The target is guanyl-specific ribonuclease Sa, from bacteria.

Target sequence: MRGDDRRGDAYPAFLPREAHDVLRRIAAGGPFDHRQDGSTFQNRENRLPKQPRGYYREYTVETPGSDDRGARRIVTGGDPPREYFYSDDHYRSFRRFDLAEGASR

Starting nanobody, numbered sequentially along the chain: QVQLQESGGGLVQAGSSLRLACAATGSNFSILNSGWYRQAPGKQRGMVAIIYLSGRTNYADSVKGRFTISRDNAKNTVYLQMNSLKPEDTATYYCHAQTEETRGGLYLFLSYWGQGTQVTVSS

In silico complex, binder last:
Amino acid sequence: MRGDDRRGDAYPAFLPREAHDVLRRIAAGGPFDHRQDGSTFQNRENRLPKQPRGYYREYTVETPGSDDRGARRIVTGGDPPREYFYSDDHYRSFRRFDLAEGASR
Amino acid sequence: QVQLQESGGGLVQAGSSLRLACAATGSNFSILNSGWYRQAPGKQRGMVAIIYLSGRTNYADSVKGRFTISRDNAKNTVYLQMNSLKPEDTATYYCHAQTEETRGGLYLFLSYWGQGTQVTVSS
């Protein structure tokens, strides 16, 4: 019987495991594996709400077995990030998600 | 669980300096980023400064050149040096930290806030 999953309820179930490492790196401010990671996402097709230039940033989520970057991406809004979006089709569609929060007052 | 405790607030005259400190305590956590937000009456809470584990920082435009964020990793403490204070800096200042934690073999990605410390700048 397999032991406990490494990333339980902290992440939405639809995210692939490879997204978890990327989210940790975003929270830590880097380092990243791809030259494009952390660069401005232009939102040219307006699939996300309009925001000032530089508000959205893109990050690669690894696709196991792929020779290239694949189609999996995380896009964040704000710095520090306030919004999170996942795409598995190279920005053709997005699914917004939130991260779990700890105790606060 | 992680607790954040702010200190260093107070009432000062315009042009003065203050240094805020925020100590993080708890077990089985790593801080990925931490920083300061502020909220004046009738306004939304806004980012003032953040420092990431990598060392990268970001500041609100209104405080650039006057405020400096720094940290002491041995003490799990983040500092905000606030110079050339203006009445517009009057607010409750909240410490924030984002952590990676281990609970029962699972890694958790959590945010924590302090209780706030008042900074009042008189003209």

All structures and effects on binding described here are computed, not measured.

## Round 1: position 52

The substitution Y to N at position 52, in CDR2, is predicted to bind far worse than the starting design. The binder's Y52 rests against target A27, A28 and G29, where a helix ends, and hydrogen bonds to target D79. With N there is no reliable model of the complex, so its contacts are unknown. The shorter side chain probably cannot bridge these two parts of the target.

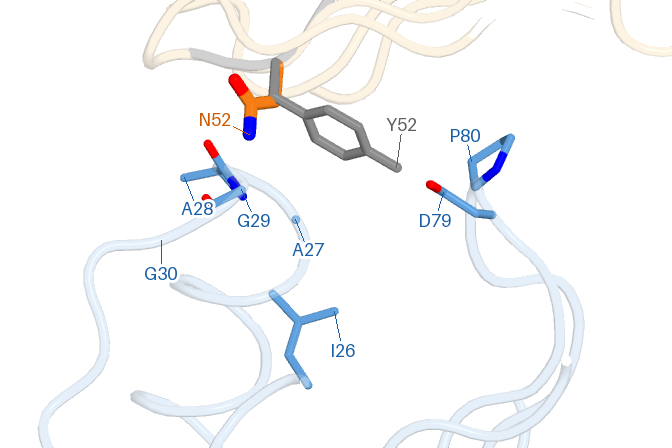
Y to N at position 52, laid onto the earlier design's pose near target A27, A28, G29 and D79, with the old side chain gray, the new one orange and target residues blue. The close-ups each come from a single predicted structure, whose polar contacts are dashed; the text goes by what most predictions agree on, which may be fewer bonds.

## Round 2: position 53

With L to I at position 53, also in CDR2, predicted affinity is far lower. Both side chains touch target A28, but I lacks the backbone-to-backbone hydrogen bond that L makes with it. Binder Y52, R56 and N58 also each lose a polar link to target D79. Branching next to the backbone may shift the loop, which would explain how such a conservative change reaches its neighbours.

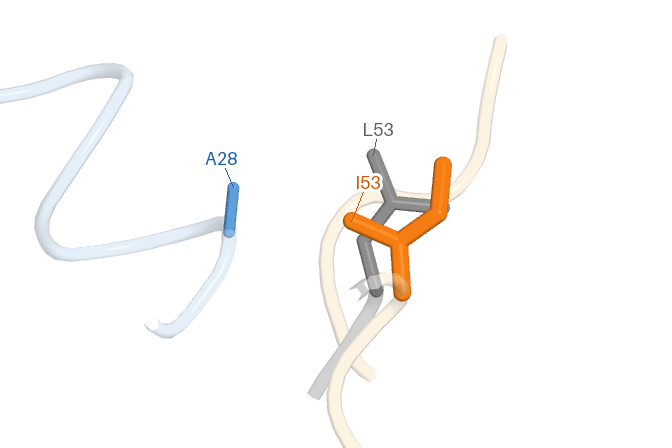
L to I at position 53, beside target A28.

## Round 3: position 112

Changing Y to Q at position 112, in CDR3, gives a design that scores below the running best. Y lies against target A103, whereas Q only grazes G102 and A103. Binder L110 loses contact with target G102, while binder Q1 picks up target R105. A broad ring seems to cover these small residues better than a flexible amide does.

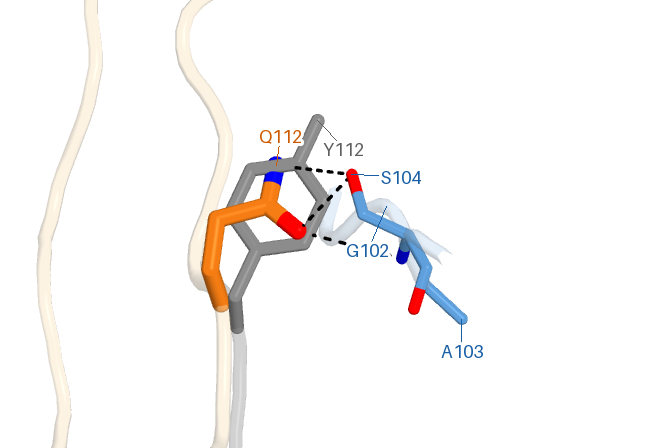
Y to Q at position 112, with target G102, A103 and S104.

## Round 4: position 58

N to D at position 58, in CDR2, is expected to make a weaker binder. The neutral N hydrogen bonds to both the side chain and backbone of target D79. D cannot donate those bonds and puts one negative charge beside another. Binder Y52 and R56 lose their bonds to D79 too, and Y52 leaves target A27. Repulsion likely unsettles the whole cluster, despite a new contact between binder Y37 and target P80.

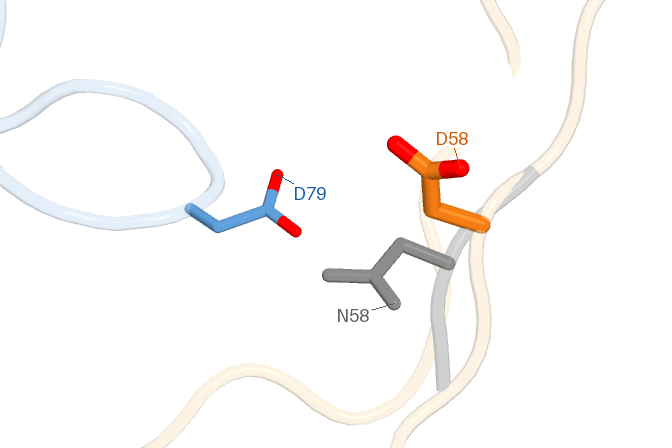
N to D at position 58, next to target D79.

## Round 5: position 54

The variant with S to N at position 54, in CDR2, is predicted to bind worse. The binder's S54 hydrogen bonds to the backbone of target A28 and G29. N keeps the bond and packing at G29, along with the main-chain bond to A28, but its side chain no longer bonds to A28. The amide may suit this spot less well than a hydroxyl, though the contacts differ little.

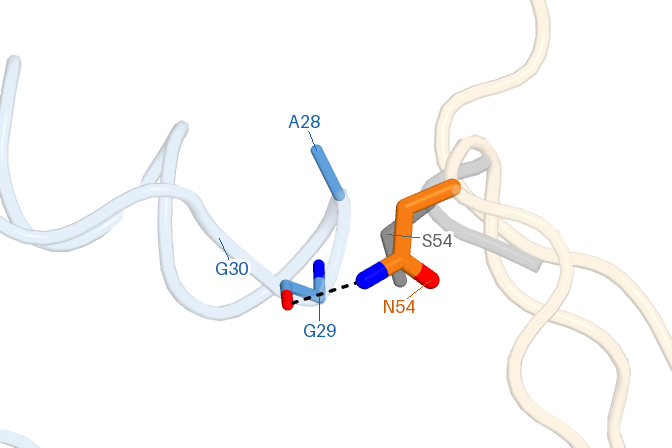
S to N at position 54, with target A28, G29 and G30.

## Round 6: position 109

Predicted affinity is higher with F to L at position 109, in CDR3. F touches target A27 and L99, while L keeps L99 and trades A27 for Y11 and L23. The smaller, more flexible side chain appears to settle better among these hydrophobic residues. Elsewhere, binder Q98 meets target A27, binder S111 gains a backbone hydrogen bond with target A100, and binder Y107 leaves target R7. This design becomes the running best.

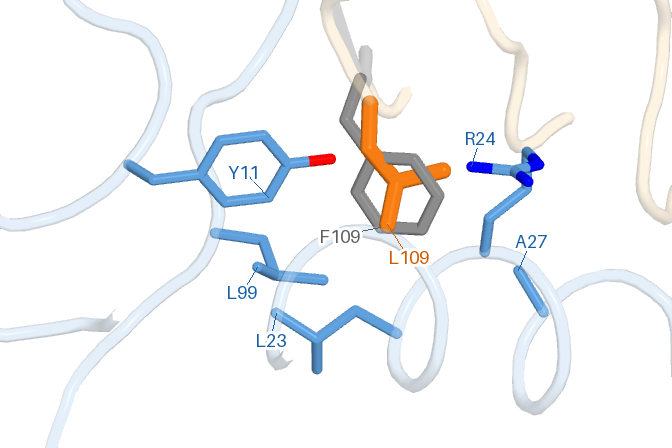
F to L at position 109, among target Y11, L23, A27 and L99.

## Round 7: positions 104 and 107

Two CDR3 substitutions come together, G to S at position 104 and Y to R at position 107, and the pair scores above the running best. Neither G nor S at binder position 104 makes a lasting contact. Binder Y107 only brushes target Y11, whereas R107 lies against target R24, despite their shared positive charge. Binder Q98 loses its contact with target A27.

The new packing may outweigh the repulsion, or S may restrain the loop. Neither substitution is tested alone, so the credit cannot be assigned. Both are carried forward.

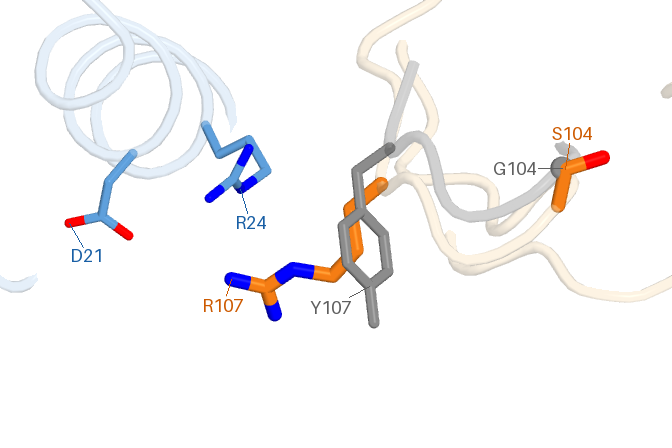
Y to R at position 107 and G to S at position 104, with target D21 and R24.

## Round 8: position 111

S to F at position 111, in CDR3, is expected to give a stronger binder. S holds the target only through a backbone hydrogen bond with G102. F keeps that bond, also bonds to the backbone of target A100, and lays its ring across L99, A100 and E101. Covering this loop with a large nonpolar side chain plausibly steadies the backbone pairing. F111 joins the running best.

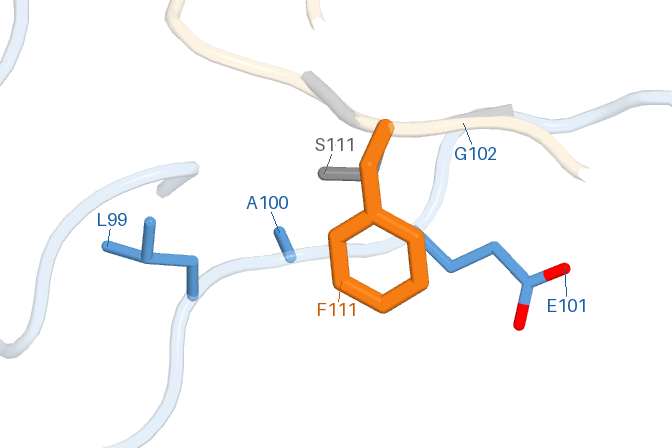
F replacing S at position 111, along target L99, A100, E101 and G102.

## Round 9: position 103

With R to K at position 103, in CDR3, predicted affinity is essentially unchanged. The binder's R103 hardly reaches target R7, and K puts its positive charge near that same residue. Neither makes a favorable contact of note, which may be why the swap matters little. The running best keeps R.

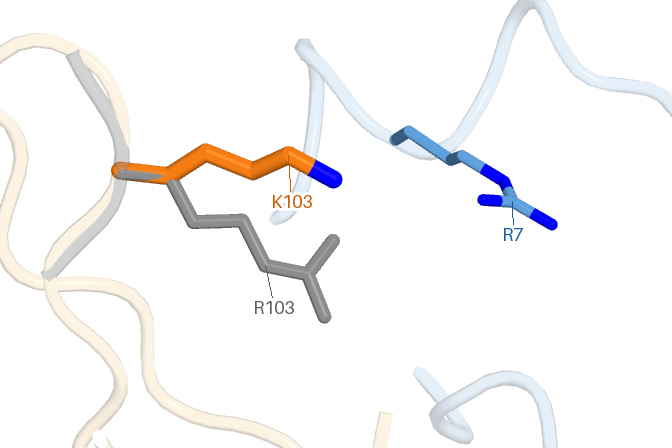
R to K at position 103, near target R7.

## Round 10: position 111

A design carrying F to N at position 111 is predicted to bind worse. N retains the backbone hydrogen bonds with target A100 and G102 but gives up the packing on L99, A100 and E101. Binder R107 also comes away from target R24. Since the backbone bonds survive, the ring's packing looks like the main advantage of F.

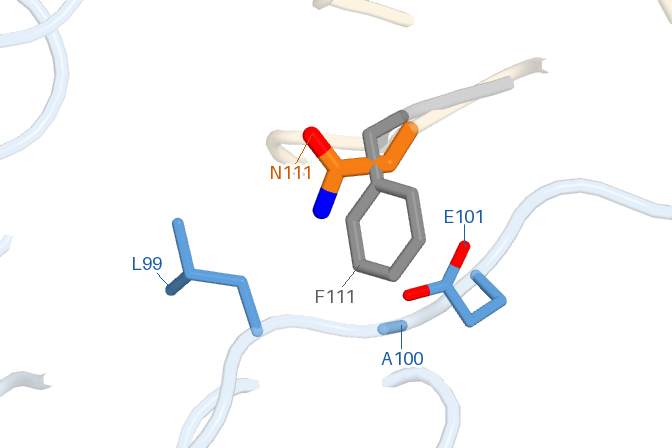
F to N at position 111, with target L99, A100 and E101.

## Round 11: position 112

Y to D at position 112 lowers predicted affinity. In the running best, binder Y112 rests on target G102, while D finds no stable contact. The loss spreads: binder L110 stops touching target A100, and binder F111 loses its backbone bond to it. A short, charged side chain seems unable to hold this end of CDR3 against the target.

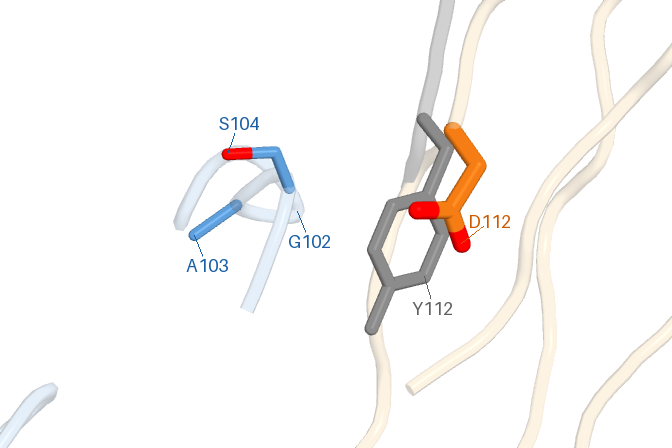
Y to D at position 112, beside target G102, A103 and S104.

## Round 12: position 111

The substitution F to A at position 111 scores below the running best. Only the backbone hydrogen bond with target G102 remains, without the bond to A100 or the packing along L99 to E101. A is nonpolar but very small, so with the results for S and N, this suggests that the position needs a broad packing surface.

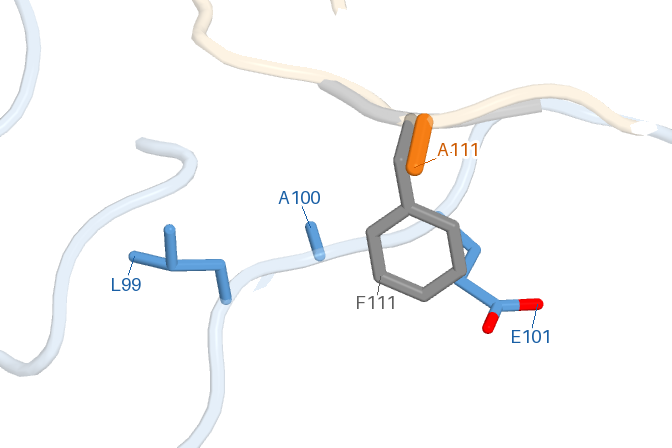
F to A at position 111, with target L99, A100 and E101.

## Round 13: position 112

With Y to V at position 112, the nanobody is expected to be a weaker binder. V loses the contact with target G102 and only skims S104. Binder F111 no longer packs against target A100, nor binder R107 against target R24. Amide, acidic and small hydrophobic replacements have now all fallen short, which points to the reach and flat face of Y as what matters.

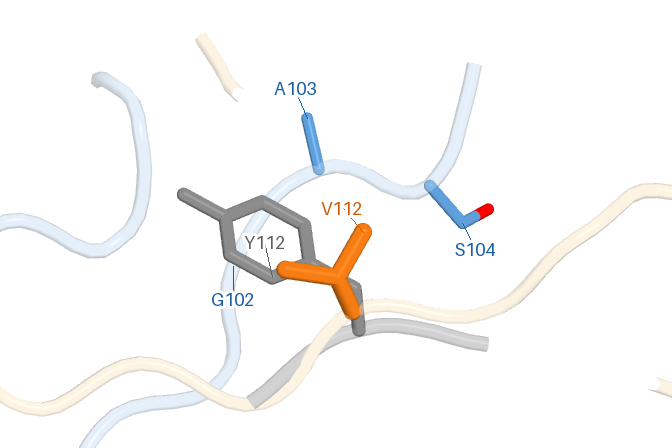
Y to V at position 112, near target G102, A103 and S104.

## Round 14: position 54

S to I at position 54 is predicted to bind about as well as the running best. By now the S side chain hydrogen bonds only to the backbone of target G29. I cannot make that bond, but it keeps the main-chain bond with A28 and extends its packing from G29 to G30. The extra nonpolar contact may offset the lost bond, a compensation that N does not show in round 5. S stays.

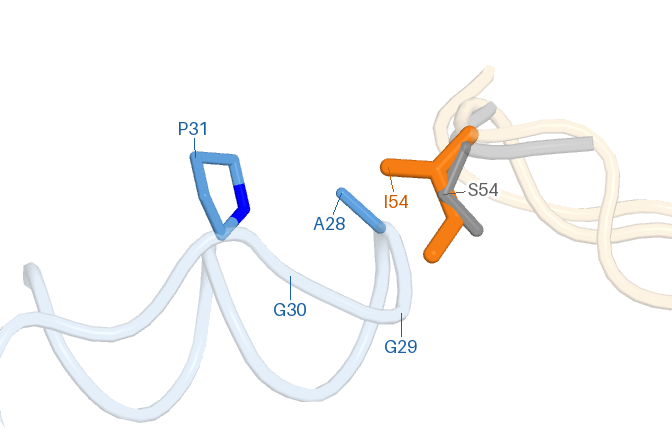
S to I at position 54, with target A28, G29, G30 and P31.

## Round 15: positions 52 and 100

Combining Y to M at position 52 with E to W at position 100, in CDR3, gives lower predicted affinity. Binder M52 still touches target A28 and G29, but loses A27 and the hydrogen bond to D79. Binder W100 lies against target R24 as E does, without the salt bridge. Binder S54 also loses its bond to target G29, and binder N58 its packing on D79, while binder R107's charge is no longer close to R24. Each substitution removes a polar interaction, so either or both could be responsible. Neither is kept.

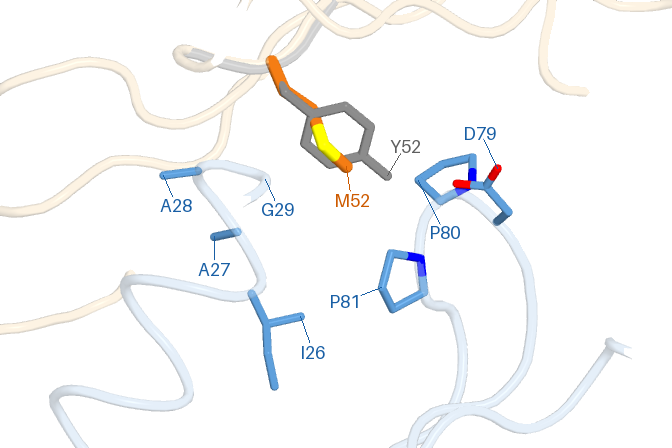
Y to M at position 52, with target A27, A28, G29 and D79.

## Round 16: positions 52 and 110

Y to V at position 52, together with L to I at position 110 in CDR3, is predicted to bind far worse. Like M, V keeps target A28 and G29 but reaches neither A27 nor D79. Binder I110 stays on target A100 and exchanges G102 for E101. Packing is also lost between binder N58 and target D79, binder R107 and target R24, and binder L109 and target Y11. The result fits the earlier losses at position 52, but the share due to I110 is unknown. Both are dropped.

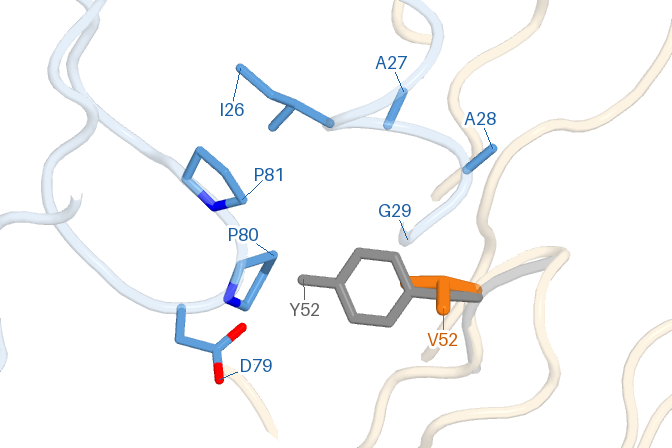
Y to V at position 52, with target A27, A28, G29 and D79.

## The resulting design

The best design is the one from round 8. It carries G to S at position 104, Y to R at position 107, F to L at position 109 and S to F at position 111, all in CDR3. It is predicted to bind far better than the start, with a confidently modelled interface.

Final sequence: QVQLQESGGGLVQAGSSLRLACAATGSNFSILNSGWYRQAPGKQRGMVAIIYLSGRTNYADSVKGRFTISRDNAKNTVYLQMNSLKPEDTATYYCHAQTEETRSGLRLLLFYWGQGTQVTVSS

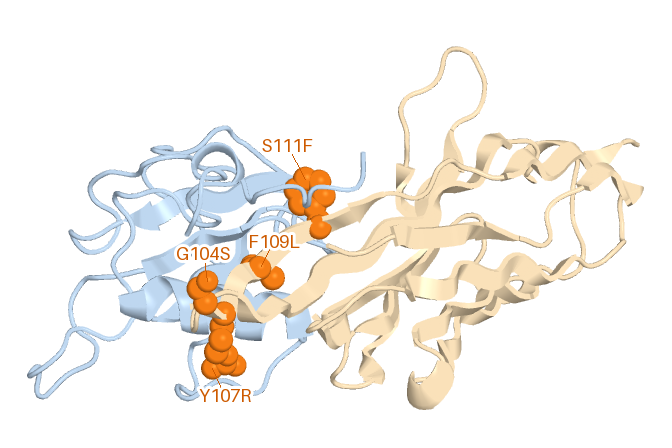
The whole final complex, with the target pale blue, the binder pale orange and the side chains that differ from the start as orange spheres.

## What the target wants

Around target A27 to G29 and D79, the predictions favor the starting CDR2. Binder Y52 spans both patches, L53 pairs with the backbone of A28, and R56 and N58 offer D79 a positive charge and hydrogen bond donors. Position 54 accepts S or I. Binder M47 and I50 cover target P80, and L32 and N33 meet the helix, though none of these four is varied.

In CDR3, the predictions favor shape-matched packing: L at position 109 against target Y11, L23 and L99, and aromatic rings at positions 111 and 112 along target L99 to G102. Target R24 is met by a salt bridge from binder E100 and packing from R107, neither tested on its own.

The predictions argue against an acid at binder position 58, N at position 54, I at position 53, and small or polar replacements for the rings at positions 111 and 112. Every design that gives up Y52 is also predicted to bind worse.